Engineer: The target is an HTH hxlR-type domain-containing protein from Actinomycetes. Its site spans a helical face and a pair of strands joined by a proline-rich loop.

The target sequence is: MKDCPSRTVLDVLANKWSLYVLGLLRRHERPLRFTELRRRIEGVTQKSLTQALRNLERDGLISRTVYPTIPPRVEYALTDLGVEAGTLTTAIADWSLTNAARVHAARAAYDDRPADQP

The starting design, an 80-residue minibinder, is: SNLTPDEIAERFFETYFLGEGGNPTREVYREYVEDLTDDDKEFAREVLKDIFREMPGQPYSEIDIFWYVLYQIKERRAAQ

Here is the predicted structure of the unmutated complex.
Amino acid sequence: MKDCPSRTVLDVLANKWSLYVLGLLRRHERPLRFTELRRRIEGVTQKSLTQALRNLERDGLISRTVYPTIPPRVEYALTDLGVEAGTLTTAIADWSLTNAARVHAARAAYDDRPADQP
Amino acid sequence: SNLTPDEIAERFFETYFLGEGGNPTREVYREYVEDLTDDDKEFAREVLKDIFREMPGQPYSEIDIFWYVLYQIKERRAAQ
Repeated sequence: MKDCPSRTVLDVLANKWSLYVLGLLRRHERPLRFTELRRRIEGVTQKSLTQALRNLERDGLISRTVYPTIPPRVEYALTDLGVEAGTLTTAIADWSLTNAARVHAARAAYDDRPADQP
Repeated sequence: SNLTPDEIAERFFETYFLGEGGNPTREVYREYVEDLTDDDKEFAREVLKDIFREMPGQPYSEIDIFWYVLYQIKERRAAQ
């Protein structure tokens, strides 16, 4: 069974960790290391971040560069395609940040409804 | 107890490159190592020994070391 190519890309972009990675790389406009990404993405685990970076690299949205220093250093950067995607995901992240309080208030109001509601 | 650089390298190799042991970190990276030949893995072991011998006590990122070792394998293949 063959997956639709656009569905596979949408699955990556729908992943919140992938969105945050693309947004951070787009906003900082420079390569970042794994520890910088992990520090800036609240709540992300090493496993989740590794998986997001893998999926983004596999889709050609980021590149990984290995510097053969001692100790070794590895950086992640947007590809040209990743810049295009990062513009969109930055807008999503910015909307979410700007409107977080409104969403949380609506969520709290919903959660405070009587238990007999669906 | 103080592990020697070679012992640290061997533990790293077992965690990331051998298929034995139930380390969840290794499972995340399995697709990158499962197709390596035995020759590639022996080379990885030697690269790890070199790395840890040259940086005793220095802080490091395991993830960066892992990608560096894979990078070295790729470079070796290209040079053959």

Analyst: All structures and binding outcomes here are computed estimates, and none has been measured.

Engineer: Any binding penalty from I to K at binder position 63?

Analyst: Yes, a large predicted penalty, so the starting design remains the incumbent, our best so far. I63, in helix 4, rests against the target's F34 and Q46. Lysine yields no reliable pose, plausibly because its charge is costly to bury beside an aromatic ring.

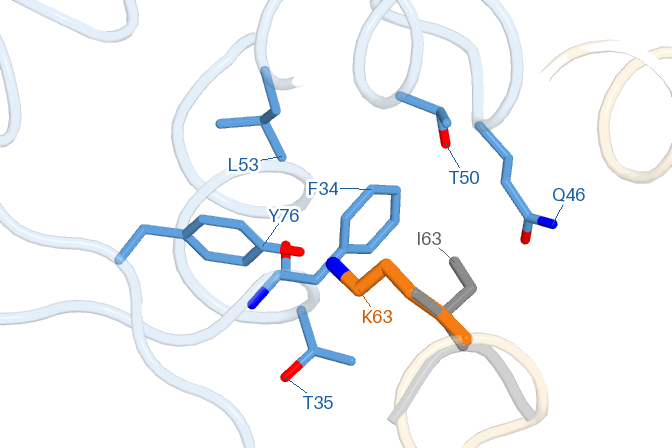
I to K at position 63 on the incumbent's pose, with the old side chain gray, the new orange, and target residues including F34 and Q46 blue. Throughout, dashed lines are the polar contacts of just the one model drawn; the description keeps to bonds found in a majority of the models.

Engineer: Which direction does binding move with Y to I at position 71?

Analyst: Downward, in the prediction. This helix 4 tyrosine touches the target's V66, and the variant cannot be placed confidently. Isoleucine may lack the reach to cover that strand.

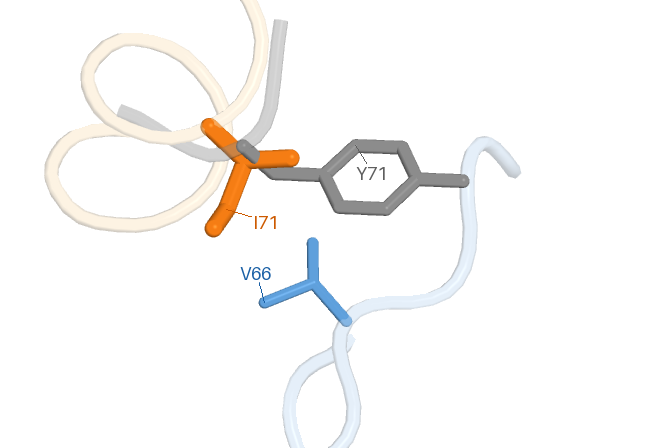
Y to I at position 71, beside target V66.

Engineer: Claim: Y to A at position 68 beats the incumbent. Agree or disagree?

Analyst: Disagree; predicted binding is far worse. From helix 4, Y68 lies against the target's V66, P68 and P72. Alanine gives no dependable pose, probably because it removes the broad ring that suits proline surfaces.

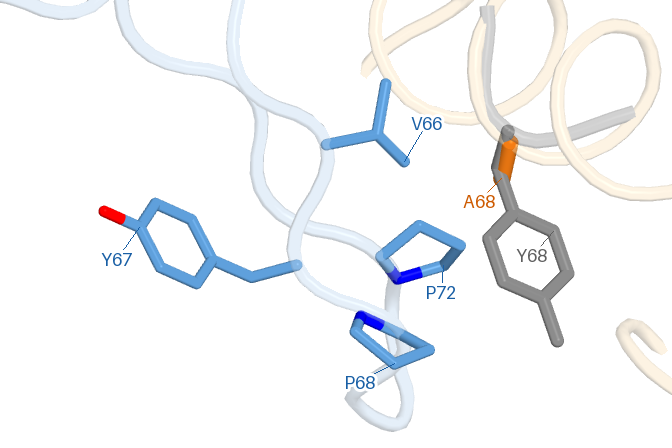
Y to A at position 68 on the incumbent's pose, near target V66, P68 and P72.

Engineer: Any penalty from D to F at position 64?

Analyst: Yes, a large computed one. D64, also in helix 4, forms a salt bridge with the target's R33, touches its R73 and V74, and hydrogen-bonds to the V74 backbone. Phenylalanine can supply neither polar interaction, which may explain its uncertain placement.

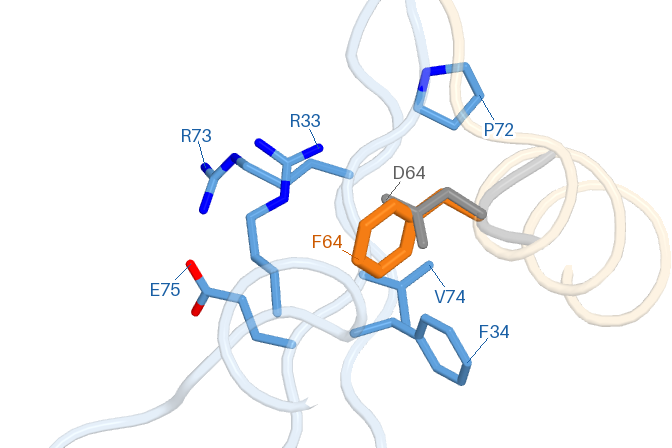
D to F at position 64 on the incumbent's pose, near target R33 and V74.

Engineer: Which way does binding move with I to V at position 65?

Analyst: Upward, as modelled, and the change carries forward. Both side chains reach from helix 4 to the target's P72, while binder M55 gains contact with target I70. The smaller residue may let the loop settle closer.

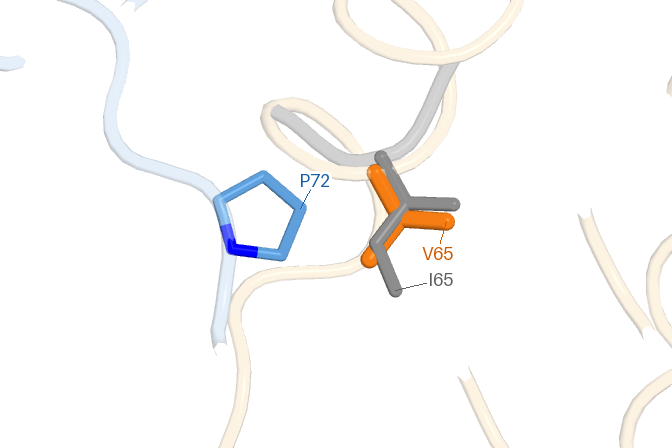
I to V at position 65, beside target P72.

Engineer: Claim: D to Q at position 64 improves on this new incumbent.

Analyst: Disagree; it is predicted to bind far worse. Glutamine is polar, yet no trustworthy pose emerges. Engaging the target's R33 and V74 backbone together seems to require aspartate's charge, its short length, or both.

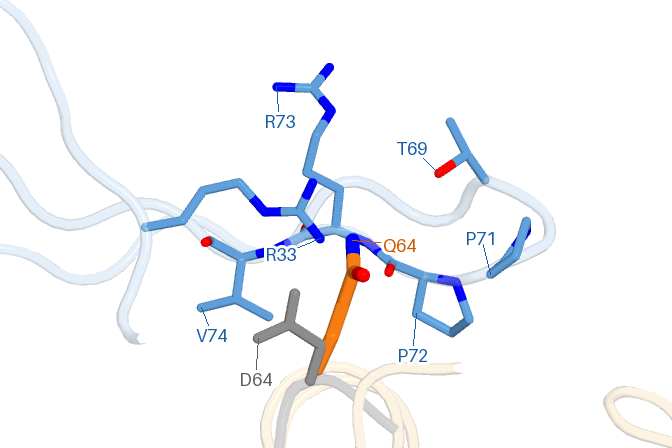
D to Q at position 64 on the incumbent's pose, near target R33 and V74.

Engineer: Any penalty from E to Q at position 54?

Analyst: None; it's a predicted bonus, and Q54 joins V65 in the incumbent. This helix 3 position touches the target's I70 either way, and binder I51 now does too. A neutral amide probably sits more comfortably than a charge beside that hydrophobic residue.

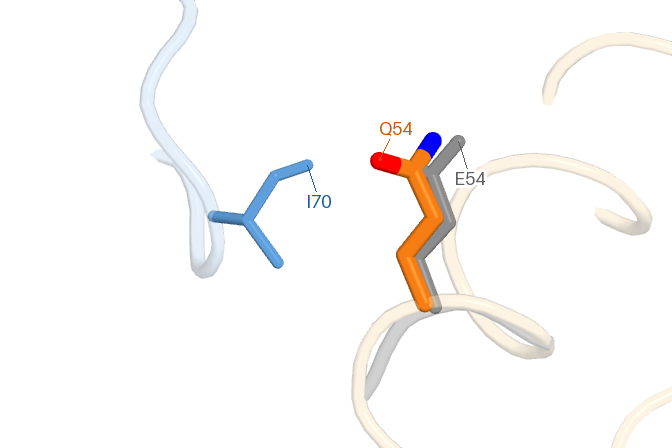
E to Q at position 54, beside target I70.

Engineer: Where does binding go with Y to M at position 68?

Analyst: Sharply downward, by prediction. Tyrosine's fit against the target's prolines gives way to an uncertain pose. Methionine is hydrophobic but flexible, so greasiness alone appears insufficient.

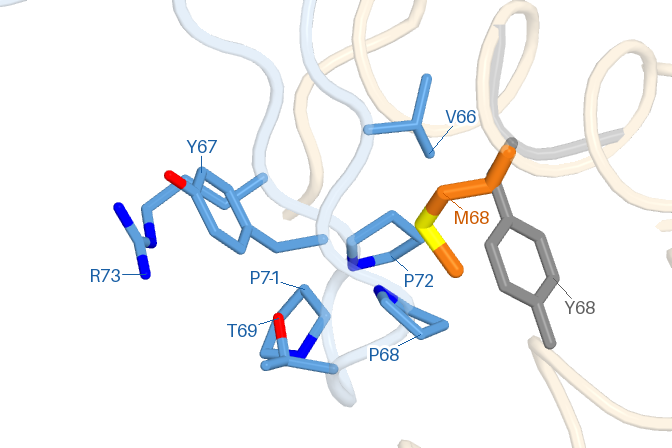
Y to M at position 68 on the incumbent's pose, near target P68 and P72.

Engineer: Claim: I to F at position 63 makes a better binder.

Analyst: Disagree; modelled binding is far worse. The ring keeps contact with the target's F34 but loses Q46. Binder Y29 also parts from target T50, and binder W67 from target V74. Together with the lysine result, this suggests a space suited to a compact hydrophobic residue.

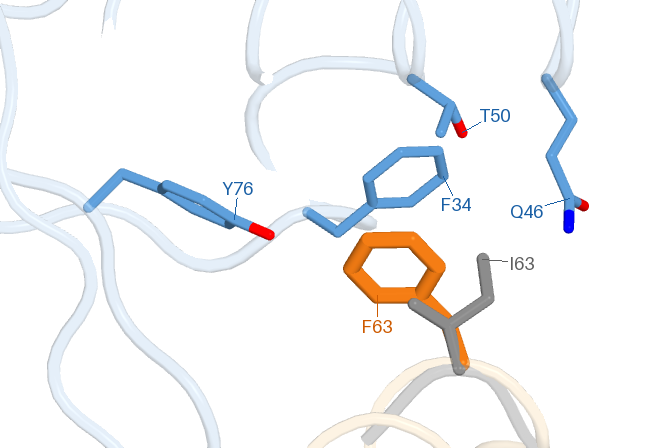
I to F at position 63, near target F34, Q46 and T50.

Engineer: Any penalty from Q to G at position 72?

Analyst: Yes, a large one is predicted. Binder Q72 only grazes target P68, and glycine holds no lasting contact. The pose shifts, and binder W67 loses target V74. So faint a contact hardly explains the drop; glycine may instead destabilize helix 4.

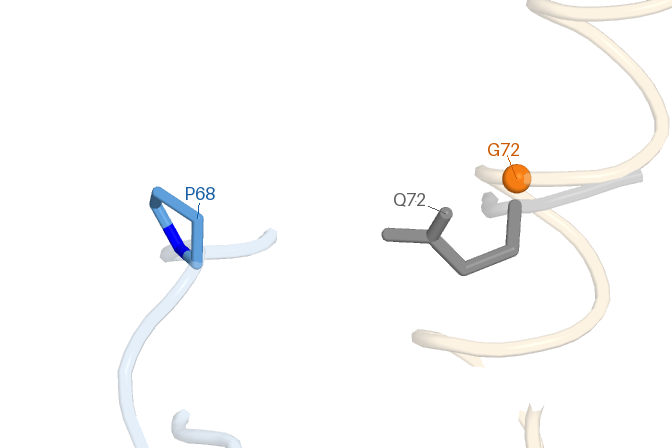
Q to G at position 72, beside target P68.

Engineer: Which direction does binding take with Y to L at position 29?

Analyst: Upward, as computed, so L29 enters the incumbent. This helix 2 position gives up its hydrogen bond to target T50 but still rests against it. Binder Y16 gains a hydrogen bond to target Q46, while binder P24 and T25 meet target K47 and Q46, respectively. Binder Y60 loses target P71. The smaller leucine may let the helical faces approach more closely.

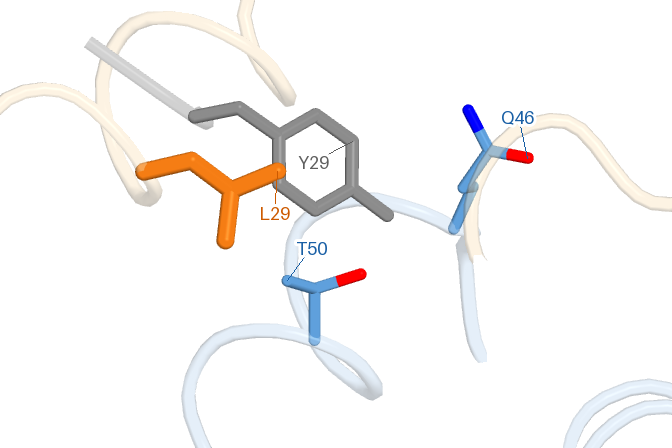
Y to L at position 29, near target Q46 and T50.

Engineer: Claim: going back, V to I at position 65, beats the incumbent.

Analyst: Disagree; predicted binding is about equal, and V65 stays. Both touch target P72, though with isoleucine the binder's M55 and D64 lose that proline. Valine's advantage at the earlier step may depend on the surrounding sequence.

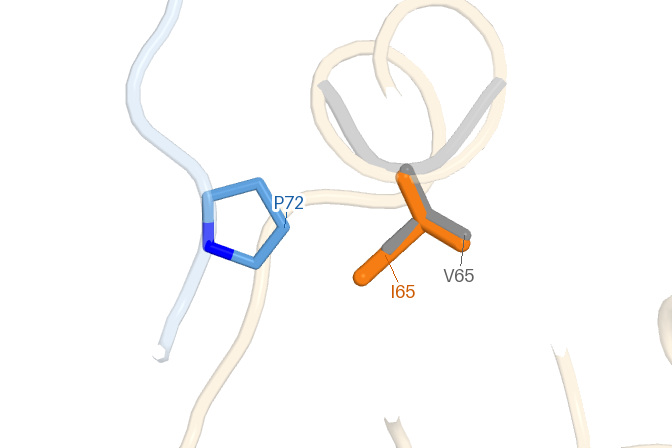
V to I at position 65, beside target P72.

Engineer: Any penalty from I to V at position 51?

Analyst: None predicted, and no bonus either, so I51 stays. From helix 3, either residue reaches the target's I70 and P72, suggesting the extra carbon matters little.

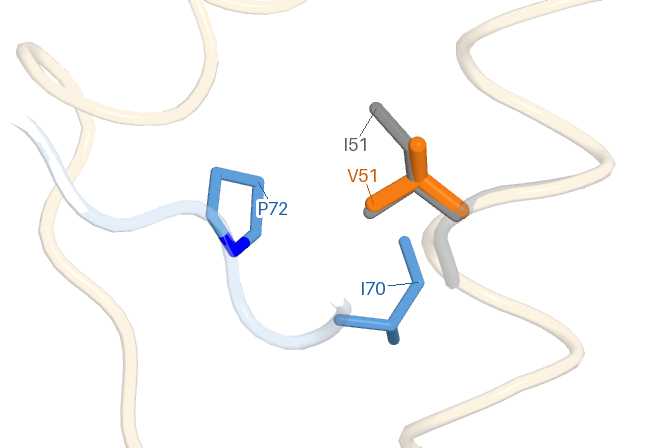
I to V at position 51, near target I70 and P72.

Engineer: Where does binding move with R to A at position 26?

Analyst: Nowhere; the prediction stays flat and the incumbent stands. Neither residue at this helix 2 position consistently touches the target. Binder T25 gains a hydrogen bond to the target's K47 backbone while binder Y16 loses its bond to target Q46, perhaps an even trade.

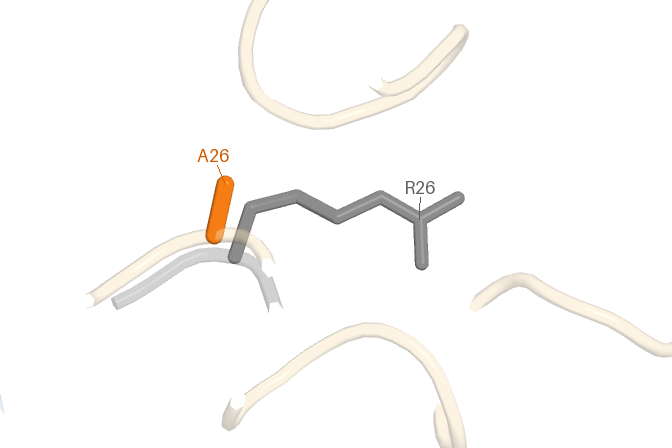
R to A at position 26, with no target residue close enough to draw.

Engineer: Claim: V to D at position 28 gives a better binder.

Analyst: Disagree; it is expected to bind far worse. V28, in helix 2, nestles among the target's K47, T50, Q51 and R54, its backbone hydrogen-bonding to that arginine. Aspartate retains only K47. The binder's Y16, P24 and T25 lose contacts too, although its Y68 gains target V66. Despite the positive charges nearby, this spot apparently favors nonpolar packing against the side chains' carbon stems.

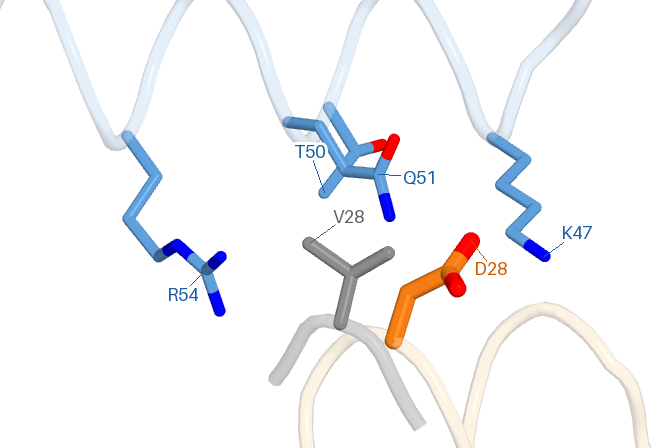
V to D at position 28, among target K47, T50, Q51 and R54.

Engineer: Any penalty from D to G at position 64?

Analyst: Yes, a heavy predicted penalty. Glycine removes the side chain linking to the target's R33 and V74 backbone, and no reliable pose remains. As with phenylalanine and glutamine, the missing carboxylate is the likely cause.

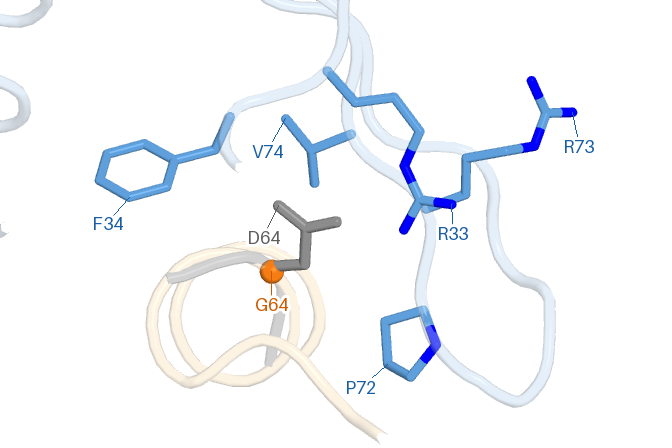
D to G at position 64 on the incumbent's pose, near target R33 and V74.

Engineer: Which way does binding go with E to D at position 31?

Analyst: It stays about level in the prediction, so E31 remains. This helix 2 residue's salt bridge moves from target R58 to target R54, which binder V28 stops touching. Either arginine seems an adequate partner.

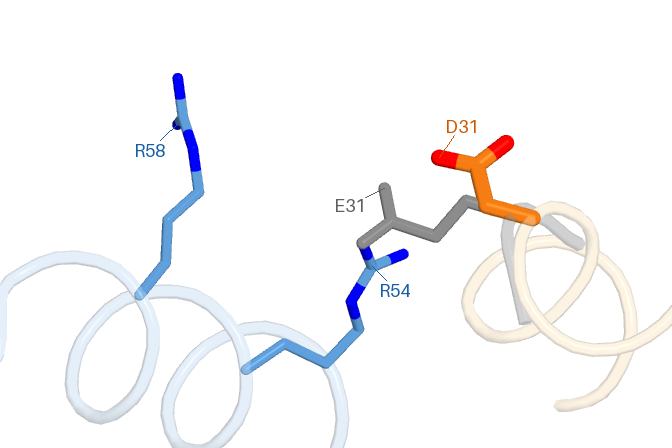
E to D at position 31, near target R54 and R58.

Engineer: Claim: Y to R at position 68 outdoes the incumbent.

Analyst: Disagree; computed binding is far worse. Tyrosine here covers the target's P68, I70 and P72, whereas the arginine variant has no convincing placement. Like alanine and methionine, it lacks the aromatic ring this loop appears to prefer.

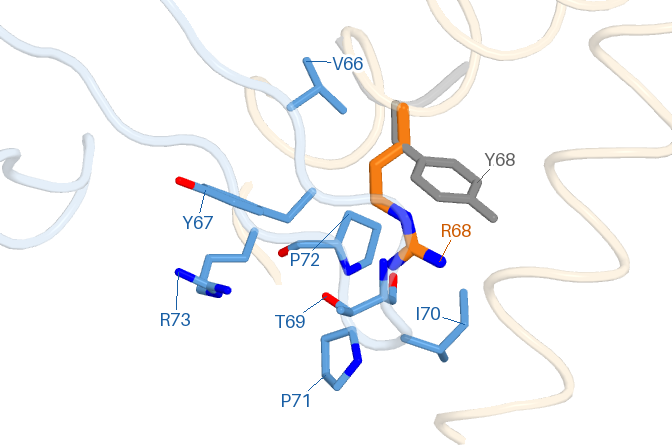
Y to R at position 68 on the incumbent's pose, near target I70 and P72.

Engineer: Which design ranks best overall?

Analyst: The one combining Y to L at position 29, E to Q at position 54 and I to V at position 65. It is predicted to bind far better than the start, with a confidently modelled interface.

Its sequence is: SNLTPDEIAERFFETYFLGEGGNPTREVLREYVEDLTDDDKEFAREVLKDIFRQMPGQPYSEIDVFWYVLYQIKERRAAQ

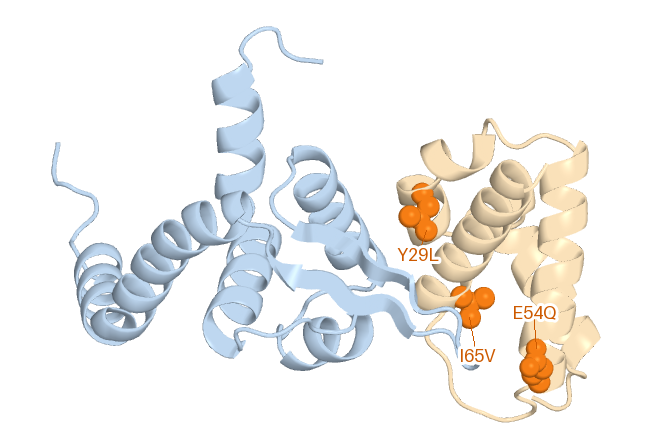
The final complex, with the target pale blue, the binder pale orange, and side chains that differ from the start as orange spheres.

Engineer: What does this target want from a binder?

Analyst: The predictions favor a helix 4 carrying compact, hydrophobic I63 against target F34, aspartate at 64 for the target's R33 and V74 backbone, and aromatic Y68 and Y71 over the loop and strand. Beside target I70, they prefer neutral glutamine to glutamate at binder position 54. On the helical face, they favor the binder's modestly sized, nonpolar V28 and L29.

Binder positions 51 and 65 accept isoleucine or valine in the best design, 31 takes either acid, and 26 tolerates alanine. The predictions argue against lysine or a bulky ring at 63, aspartate at 28, glycine at 72, and losing the carboxylate at 64 or the rings at 68 and 71.